Designing a nanobody against a TfoX N-terminal domain

The target is a TfoX N-terminal domain-containing protein from Nitrososphaerota, possibly a single domain of it, with the sequence: MPNYHSLKNKVAEIPKVTTKPMFGYQCYSISGKFFVGFSNKNDWQVIIRLPKEEQQIAIKTNGIKPFSHGAKMGWIEVNSTLVTNNSALKWVKKGHEYAKSLAKQ

Its site combines strand residues such as M22, F34, R49 and W75 with loops bearing F23 and S68 to G70, and with the helical residues K72 and M73. All structures and binding outcomes described here come from computation rather than experiment.

The binder is a 117-residue nanobody, numbered sequentially along its chain, and starts as: QVQLVESGGGLVQAGDSLRLSCAASGRTFSIYISGWFRQAPGKERERVASINGDGTSKDYADSVKGRFTISRDNAKRTLYLQMNTLKPEDTAVYYCAALDSGDDLYWGQGTQVTVSS

Here is the predicted structure of the unmutated complex.
């Protein structure tokens, strides 16, 4: 069963991240800004907050689509059966950098 | 700061309907996700329904799909939960919650819904 447990472990190891549940996702934040959330309810197991330009690029990938609840805020959702842990990690790293930039504003 | 106040709970019979309201005040223009949660005695708080800021995206727990409807009126800064065909297992304290664009999460004080058989 494809899943994002390995990805979640890598996120949890990032220095200074914190976590709490948010509307059905276990979410992680850096400096008070959420950048990633995990759920195992279905195959769409991770949501990632991106800059608008990166969101538009990411959603061209099969298995990535706007996260409808947060699409206007740059959120995408990613399918664990279509996008590898390593590919999803690429987007998570971009979300982490974006969250850090938001915290500096 | 955002304050949330629920109302509309009460004691009803199985099969009845109730409409819960959640009045939001303060800096509410930045709220982009809202929802209803419930907590029955001895159980963990669970998400019942959620909705985005313009109402175009809604999501429901499987246990309430087809019976409950979430909606919002942004002019009145009010979130609603229409609960139809109520069952005894819907008995809980119902909370509204909101997430703003600054990533702050707000909760109401809760309103009791009791459904007798």

Each round modifies the baseline, meaning the best design so far, and is compared with it. Substitutions are always in the binder.

Round 1 substitutes K to T at position 58 in CDR2, with D to N at 104 and L to I at 105 in CDR3. The combination is predicted to boost binding and becomes the baseline. Position 58 still only grazes target H69, and 104 has no persistent partner. I105 keeps its contact with target M22 but exchanges F23 for F34, while binder D62 gains a salt bridge to target K41. The branched isoleucine may suit this hydrophobic patch, although the round cannot apportion credit.

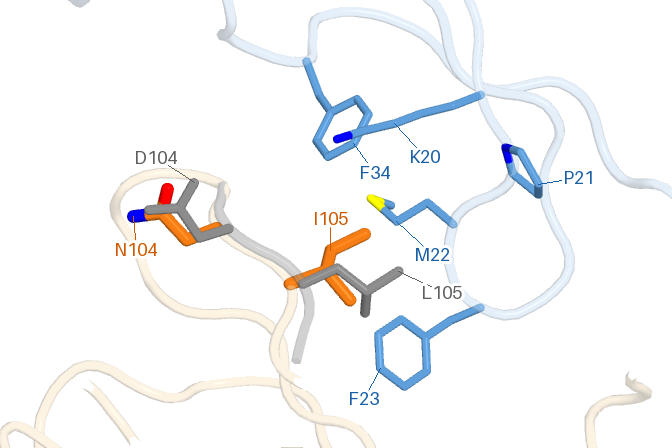
L to I at 105 and D to N at 104 near target M22, F23 and F34, with old side chains gray, new ones orange and target residues blue. Here and below, any dashes link polar atoms that lie close in one sampled model; the discussion ignores those that don't recur across predictions.

Round 2 introduces I to L at position 33 in CDR1, I to V at 51 in CDR2 and L to V at 99 in CDR3, and is predicted to be deleterious. Contacts at 33 and 51 are unchanged, but the shorter V99 retains target F23 without reaching M22. Binder S50 gains contact with F23, while binder Y32 loses its hydrogen bond to target W75. Either loss could contribute.

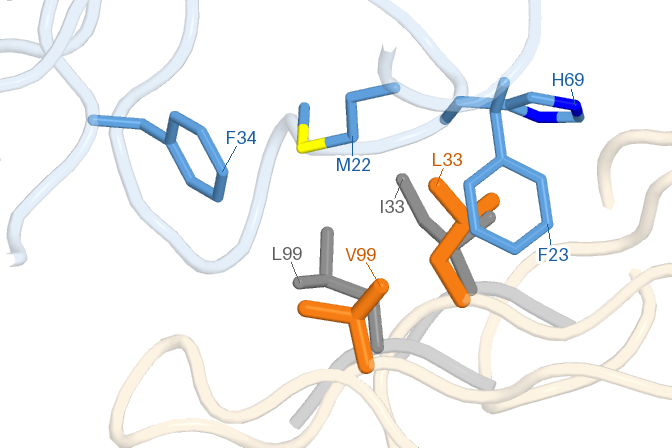
I to L at 33 and L to V at 99, with target M22, F23, F34 and H69.

In round 3, I to F at position 51 is predicted to diminish binding sharply, and no reliable complex emerges. I51 makes only marginal contact with target H69. This position usually faces the nanobody core, so a bulky ring may disturb the support for CDR2.

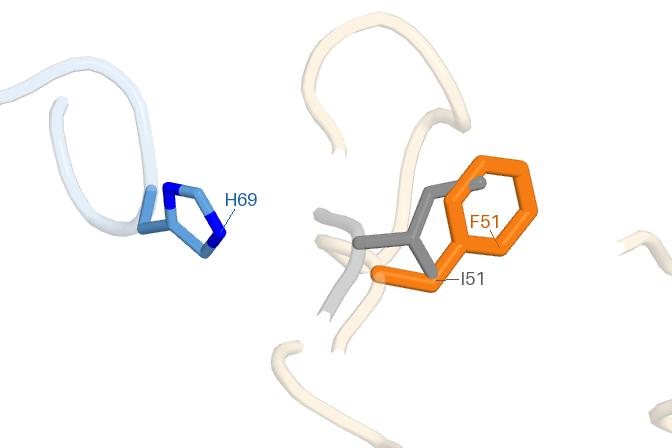
I to F at 51, with target H69.

Round 4 combines I to L at position 33, N to L at 52 in CDR2 and S to T at 101 in CDR3. The variant is predicted to bind much worse. All three keep their packing partners, but leucine cannot replace the hydrogen bond from N52 to the backbone of target S68. Binder S57 also loses its bond to S68, binder Y32 its bond to target W75, and binder R47 its contact with target F23. Eroded polar contacts are a plausible cause.

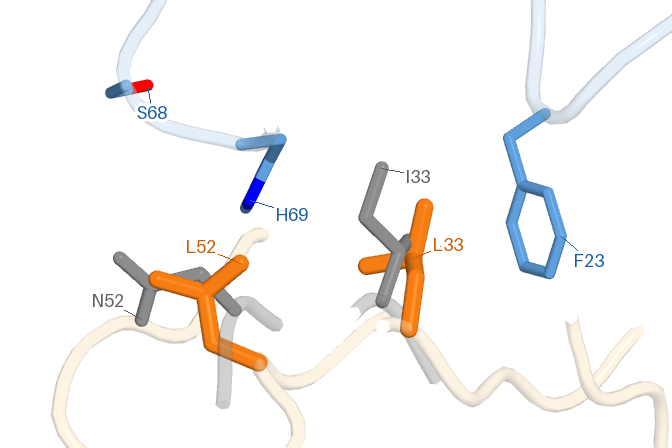
I to L at 33 and N to L at 52, with target F23, S68 and H69.

Round 5 changes D to R at position 103 in CDR3, which is predicted to be strongly deleterious and leaves the binding mode uncertain. D103 lies against target K33 and F34, hydrogen bonds to the F34 backbone and forms a salt bridge with target R49. Arginine probably brings repulsion to a basic patch that a short carboxylate complements.

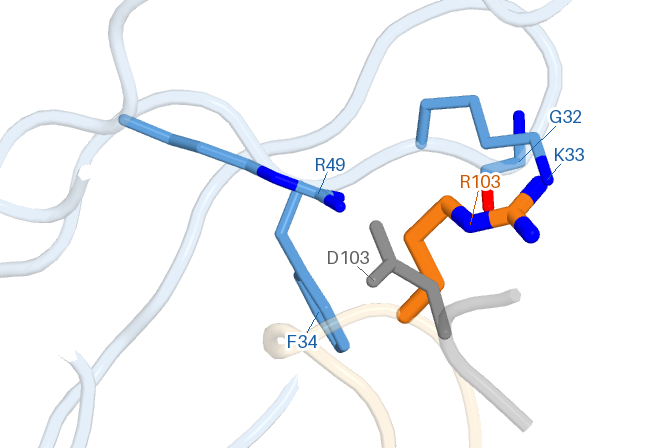
D to R at 103, overlaid on the earlier pose, with target K33, F34 and R49.

Round 6 makes Y to I at position 32 and I to E at 33 in CDR1, plus S to N at 57 in CDR2. Predicted binding falls steeply. I32 keeps target M73 but gives up the tyrosine's contacts with G70 and W75. E33 gains a hydrogen bond to target H69, yet puts a charge against the nonpolar F23. N57 lacks the serine's hydrogen bonds to target S68 and H69, and binder S50 and N52 lose interactions with H69. The damage cannot be assigned to one substitution.

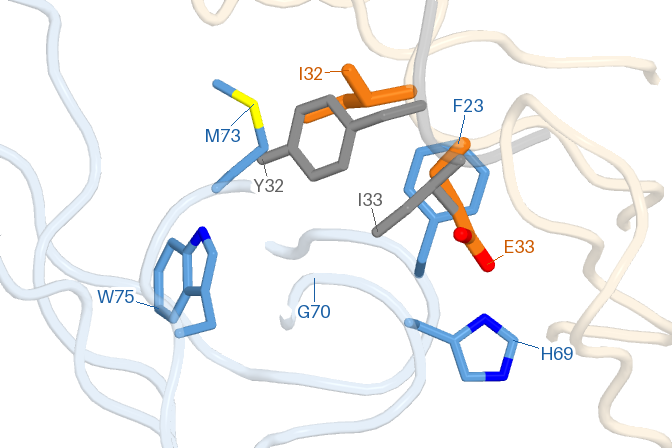
Y to I at 32 and I to E at 33, with target F23, H69, G70, M73 and W75.

In round 7, G to R at position 53 in CDR2 is predicted to be neutral, and the baseline stays. Neither residue engages the target consistently, which suggests that the arginine points into solvent.

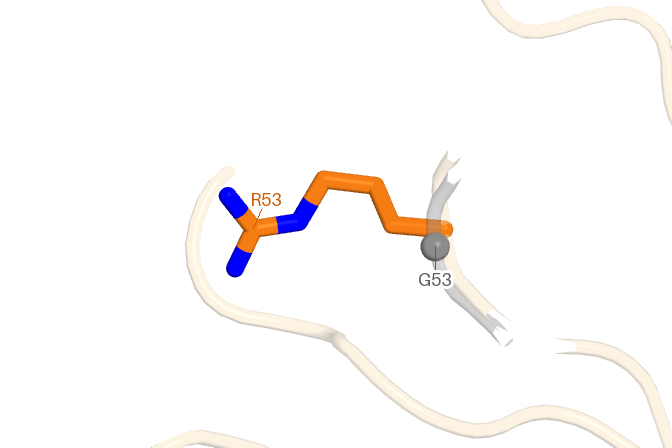
G to R at 53, with no target residue close enough to draw.

Round 8 pairs S to A at position 57 with D to K at 59, both in CDR2. This design is predicted to bind better and is carried forward. A57 still rests on target S68, without the serine's hydrogen bonds. Whereas D59 only brushes target H69, the longer K59 lies against it and hydrogen bonds to target Y25. Binder S50 adds a backbone hydrogen bond to H69. Binder R47 leaves target F23, and target K41 loses both its salt bridge with binder D62 and its unfavorable proximity to binder K65. The new contacts appear to outweigh the losses.

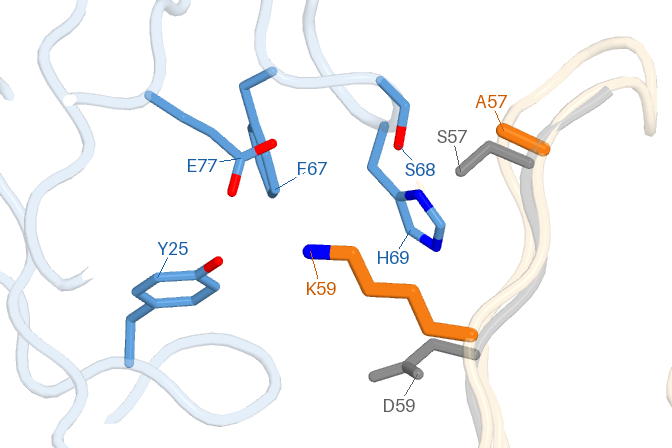
S to A at 57 and D to K at 59, with target Y25, S68 and H69.

Round 9 applies I to V at position 33, with A to S at 98 and G to R at 102 in CDR3, and is predicted to diminish binding. Positions 33 and 98 keep their partners, but R102 lacks the glycine's backbone hydrogen bond to target K33 and brings a positive charge near it. Binder Y32 loses its bond to target W75, and binder S50 its backbone bond to target H69. Binder N52 trades packing on H69 for a bond to the target S68 backbone, apparently without making up the deficit.

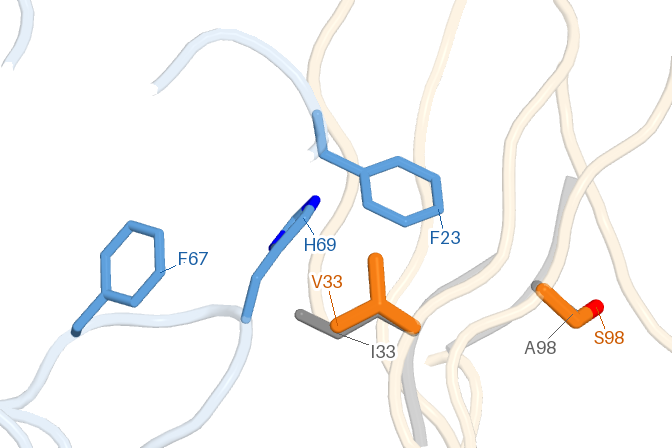
I to V at 33 and A to S at 98, with target F23, F67 and H69.

Round 10 reverts K to D at position 59 and adds G to N at 102, a pair predicted to be deleterious. The bond to target Y25 and the packing on H69 disappear, binder I105 leaves target M22, and the earlier interactions of binder R47, D62 and K65 return. N102 keeps the backbone bond to target K33 and adds another. Losing the lysine is therefore the likelier cause, though it is not isolated.

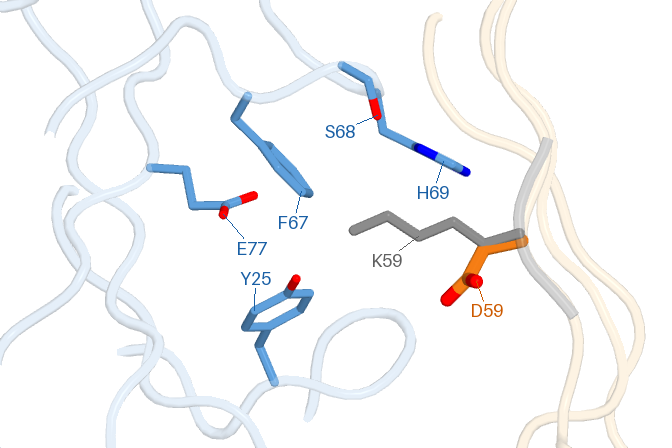
K to D at 59, with target Y25, S68 and H69.

Round 11 tests G to V at position 35 in CDR1, S to F at 50 in CDR2 and S to A at 101. The variant is predicted to bind far worse and has no dependable pose. In the baseline, G35 sits at the edge of target F23, S50 hydrogen bonds to target H69, and S101 meets target M73. Added bulk at 35 or 50 may crowd the two rings, and phenylalanine lacks the serine's hydroxyl.

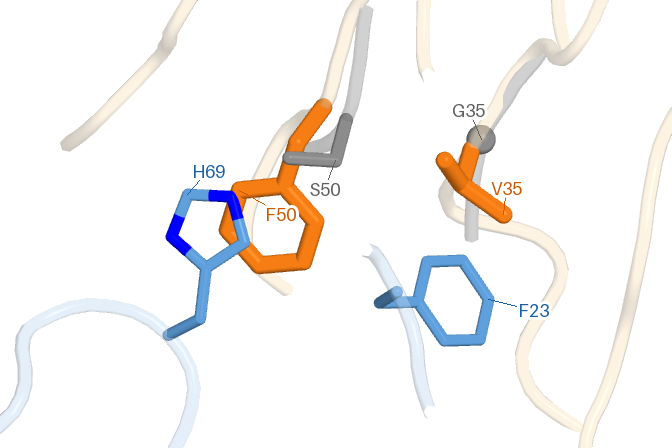
S to F at 50 and G to V at 35, overlaid on the earlier pose, with target F23 and H69.

In round 12, A to T at position 97 in CDR3 is predicted to diminish binding. Both residues contact target F23. Binder L99 gains target F34, but binder R47 approaches the like charge of target K41. The larger, more polar threonine may fit less well against the ring and shift the binder.

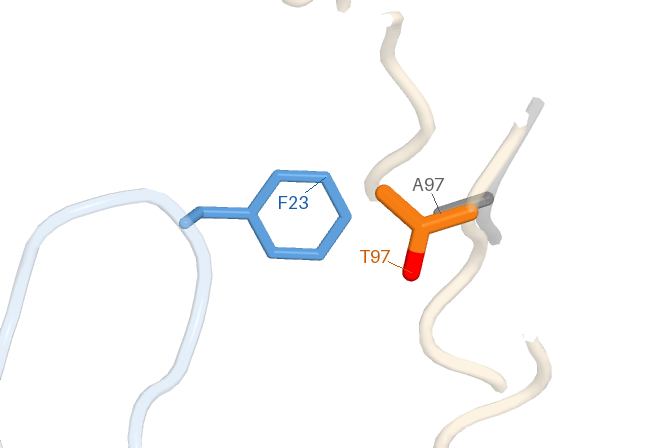
A to T at 97, with target F23.

Round 13 couples Y to V at position 32 with G to R at 102 and is predicted to be strongly deleterious. Like isoleucine before it, V32 retains target M73 but reaches neither G70 nor W75. R102 again lacks the backbone bond to target K33, and binder S101 leaves M73. The larger penalty than in round 9, which also carries R102, suggests that the tyrosine matters.

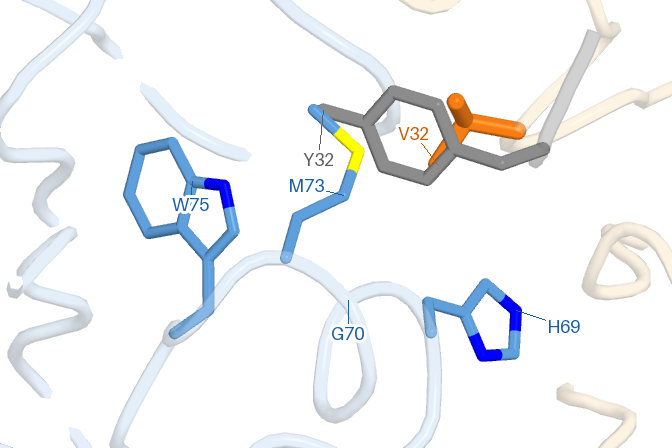
Y to V at 32, with target G70, M73 and W75.

Round 14 reverts I to L at position 105, and the design is predicted to bind much worse. Leucine contacts target F23 instead of M22 and F34. Binder L99 loses F23, and binder Y32 its bond to target W75. Because these isomers differ only in branching, shape appears decisive, and isoleucine probably contributes to the gain in round 1.

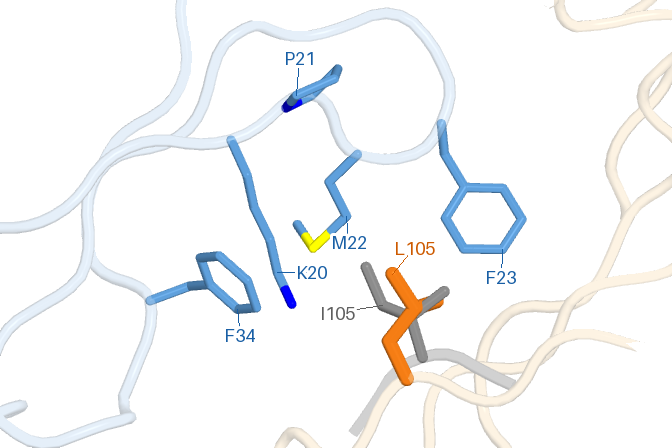
I to L at 105, with target M22, F23 and F34.

In round 15, A to Q at position 57 is predicted to be deleterious. Both residues rest on target S68, so the contacts do not explain the decline. A flexible amide may carry a cost without finding a new partner.

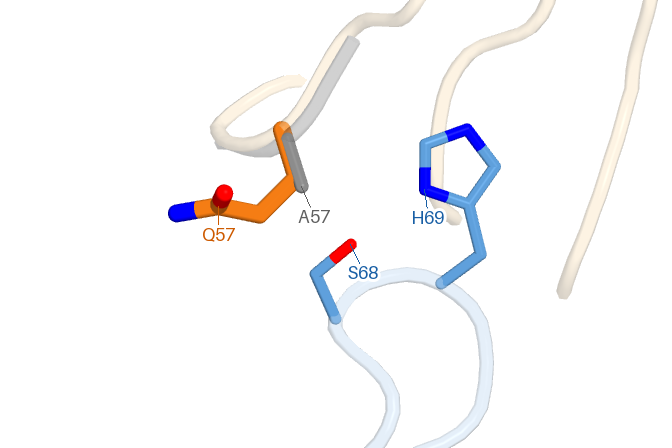
A to Q at 57, with target S68 and H69.

Round 16 substitutes F to D at position 29 in CDR1, which is predicted to be beneficial and gives a new baseline. Neither residue holds a contact with the target, and binder G102 actually loses its backbone bond to target K33. The contacts offer no explanation, although altered loop shape or attraction to the basic target is conceivable.

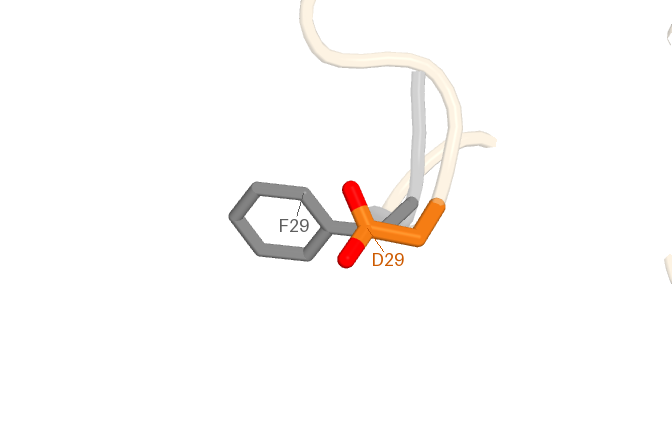
F to D at 29, with no target residue close enough to draw.

Round 17 joins G to N at position 35 with I to V at 51 and is predicted to diminish binding severely, yielding no credible complex. The original residues only skim target F23 and H69, respectively. Since V51 still permits a pose in round 2, crowding at 35 is the stronger suspect.

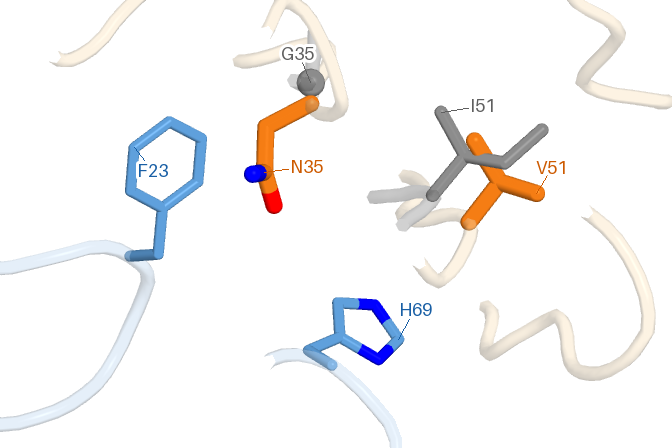
G to N at 35 and I to V at 51, overlaid on the earlier pose, with target F23 and H69.

The best design overall is that of round 16, which has a confidently modelled interface and is predicted to bind far better than the start. It carries D29, A57, T58, K59, N104 and I105, and its sequence is: QVQLVESGGGLVQAGDSLRLSCAASGRTDSIYISGWFRQAPGKERERVASINGDGTATKYADSVKGRFTISRDNAKRTLYLQMNTLKPEDTAVYYCAALDSGDNIYWGQGTQVTVSS

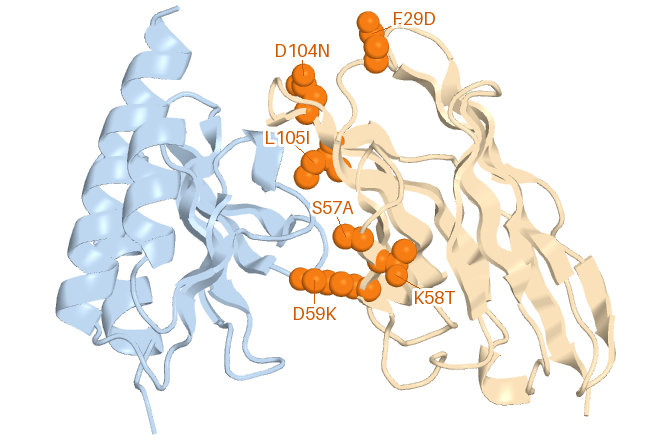
The final complex, with the target pale blue, the binder pale orange and side chains that differ from the start as orange spheres.

The predictions favor a closely fitted hydrophobic surface over target M22, F23 and F34, supplied by binder I33, F37, A97, L99 and I105. Single substitutions support isoleucine over leucine at 105 and alanine over threonine at 97. Beside this patch, they favor an acidic residue at 103 facing target R49.

Around target H69, the favored arrangement uses polar S50 and N52, a small residue at 57 and a lysine at 59 that reaches target Y25. Binder Y32 offers a ring to target G70 and M73 and a hydrogen bond to W75, though its support comes from combined substitutions. Binder D54 pairs with target K72 but is never varied, and aspartate at 29 is favored for unclear reasons.

The predictions disfavor positive charge at 103 and an aromatic ring at 51. More tentatively, they argue against added bulk at 35 or 50, arginine at 102 and replacing Y32 with an aliphatic residue.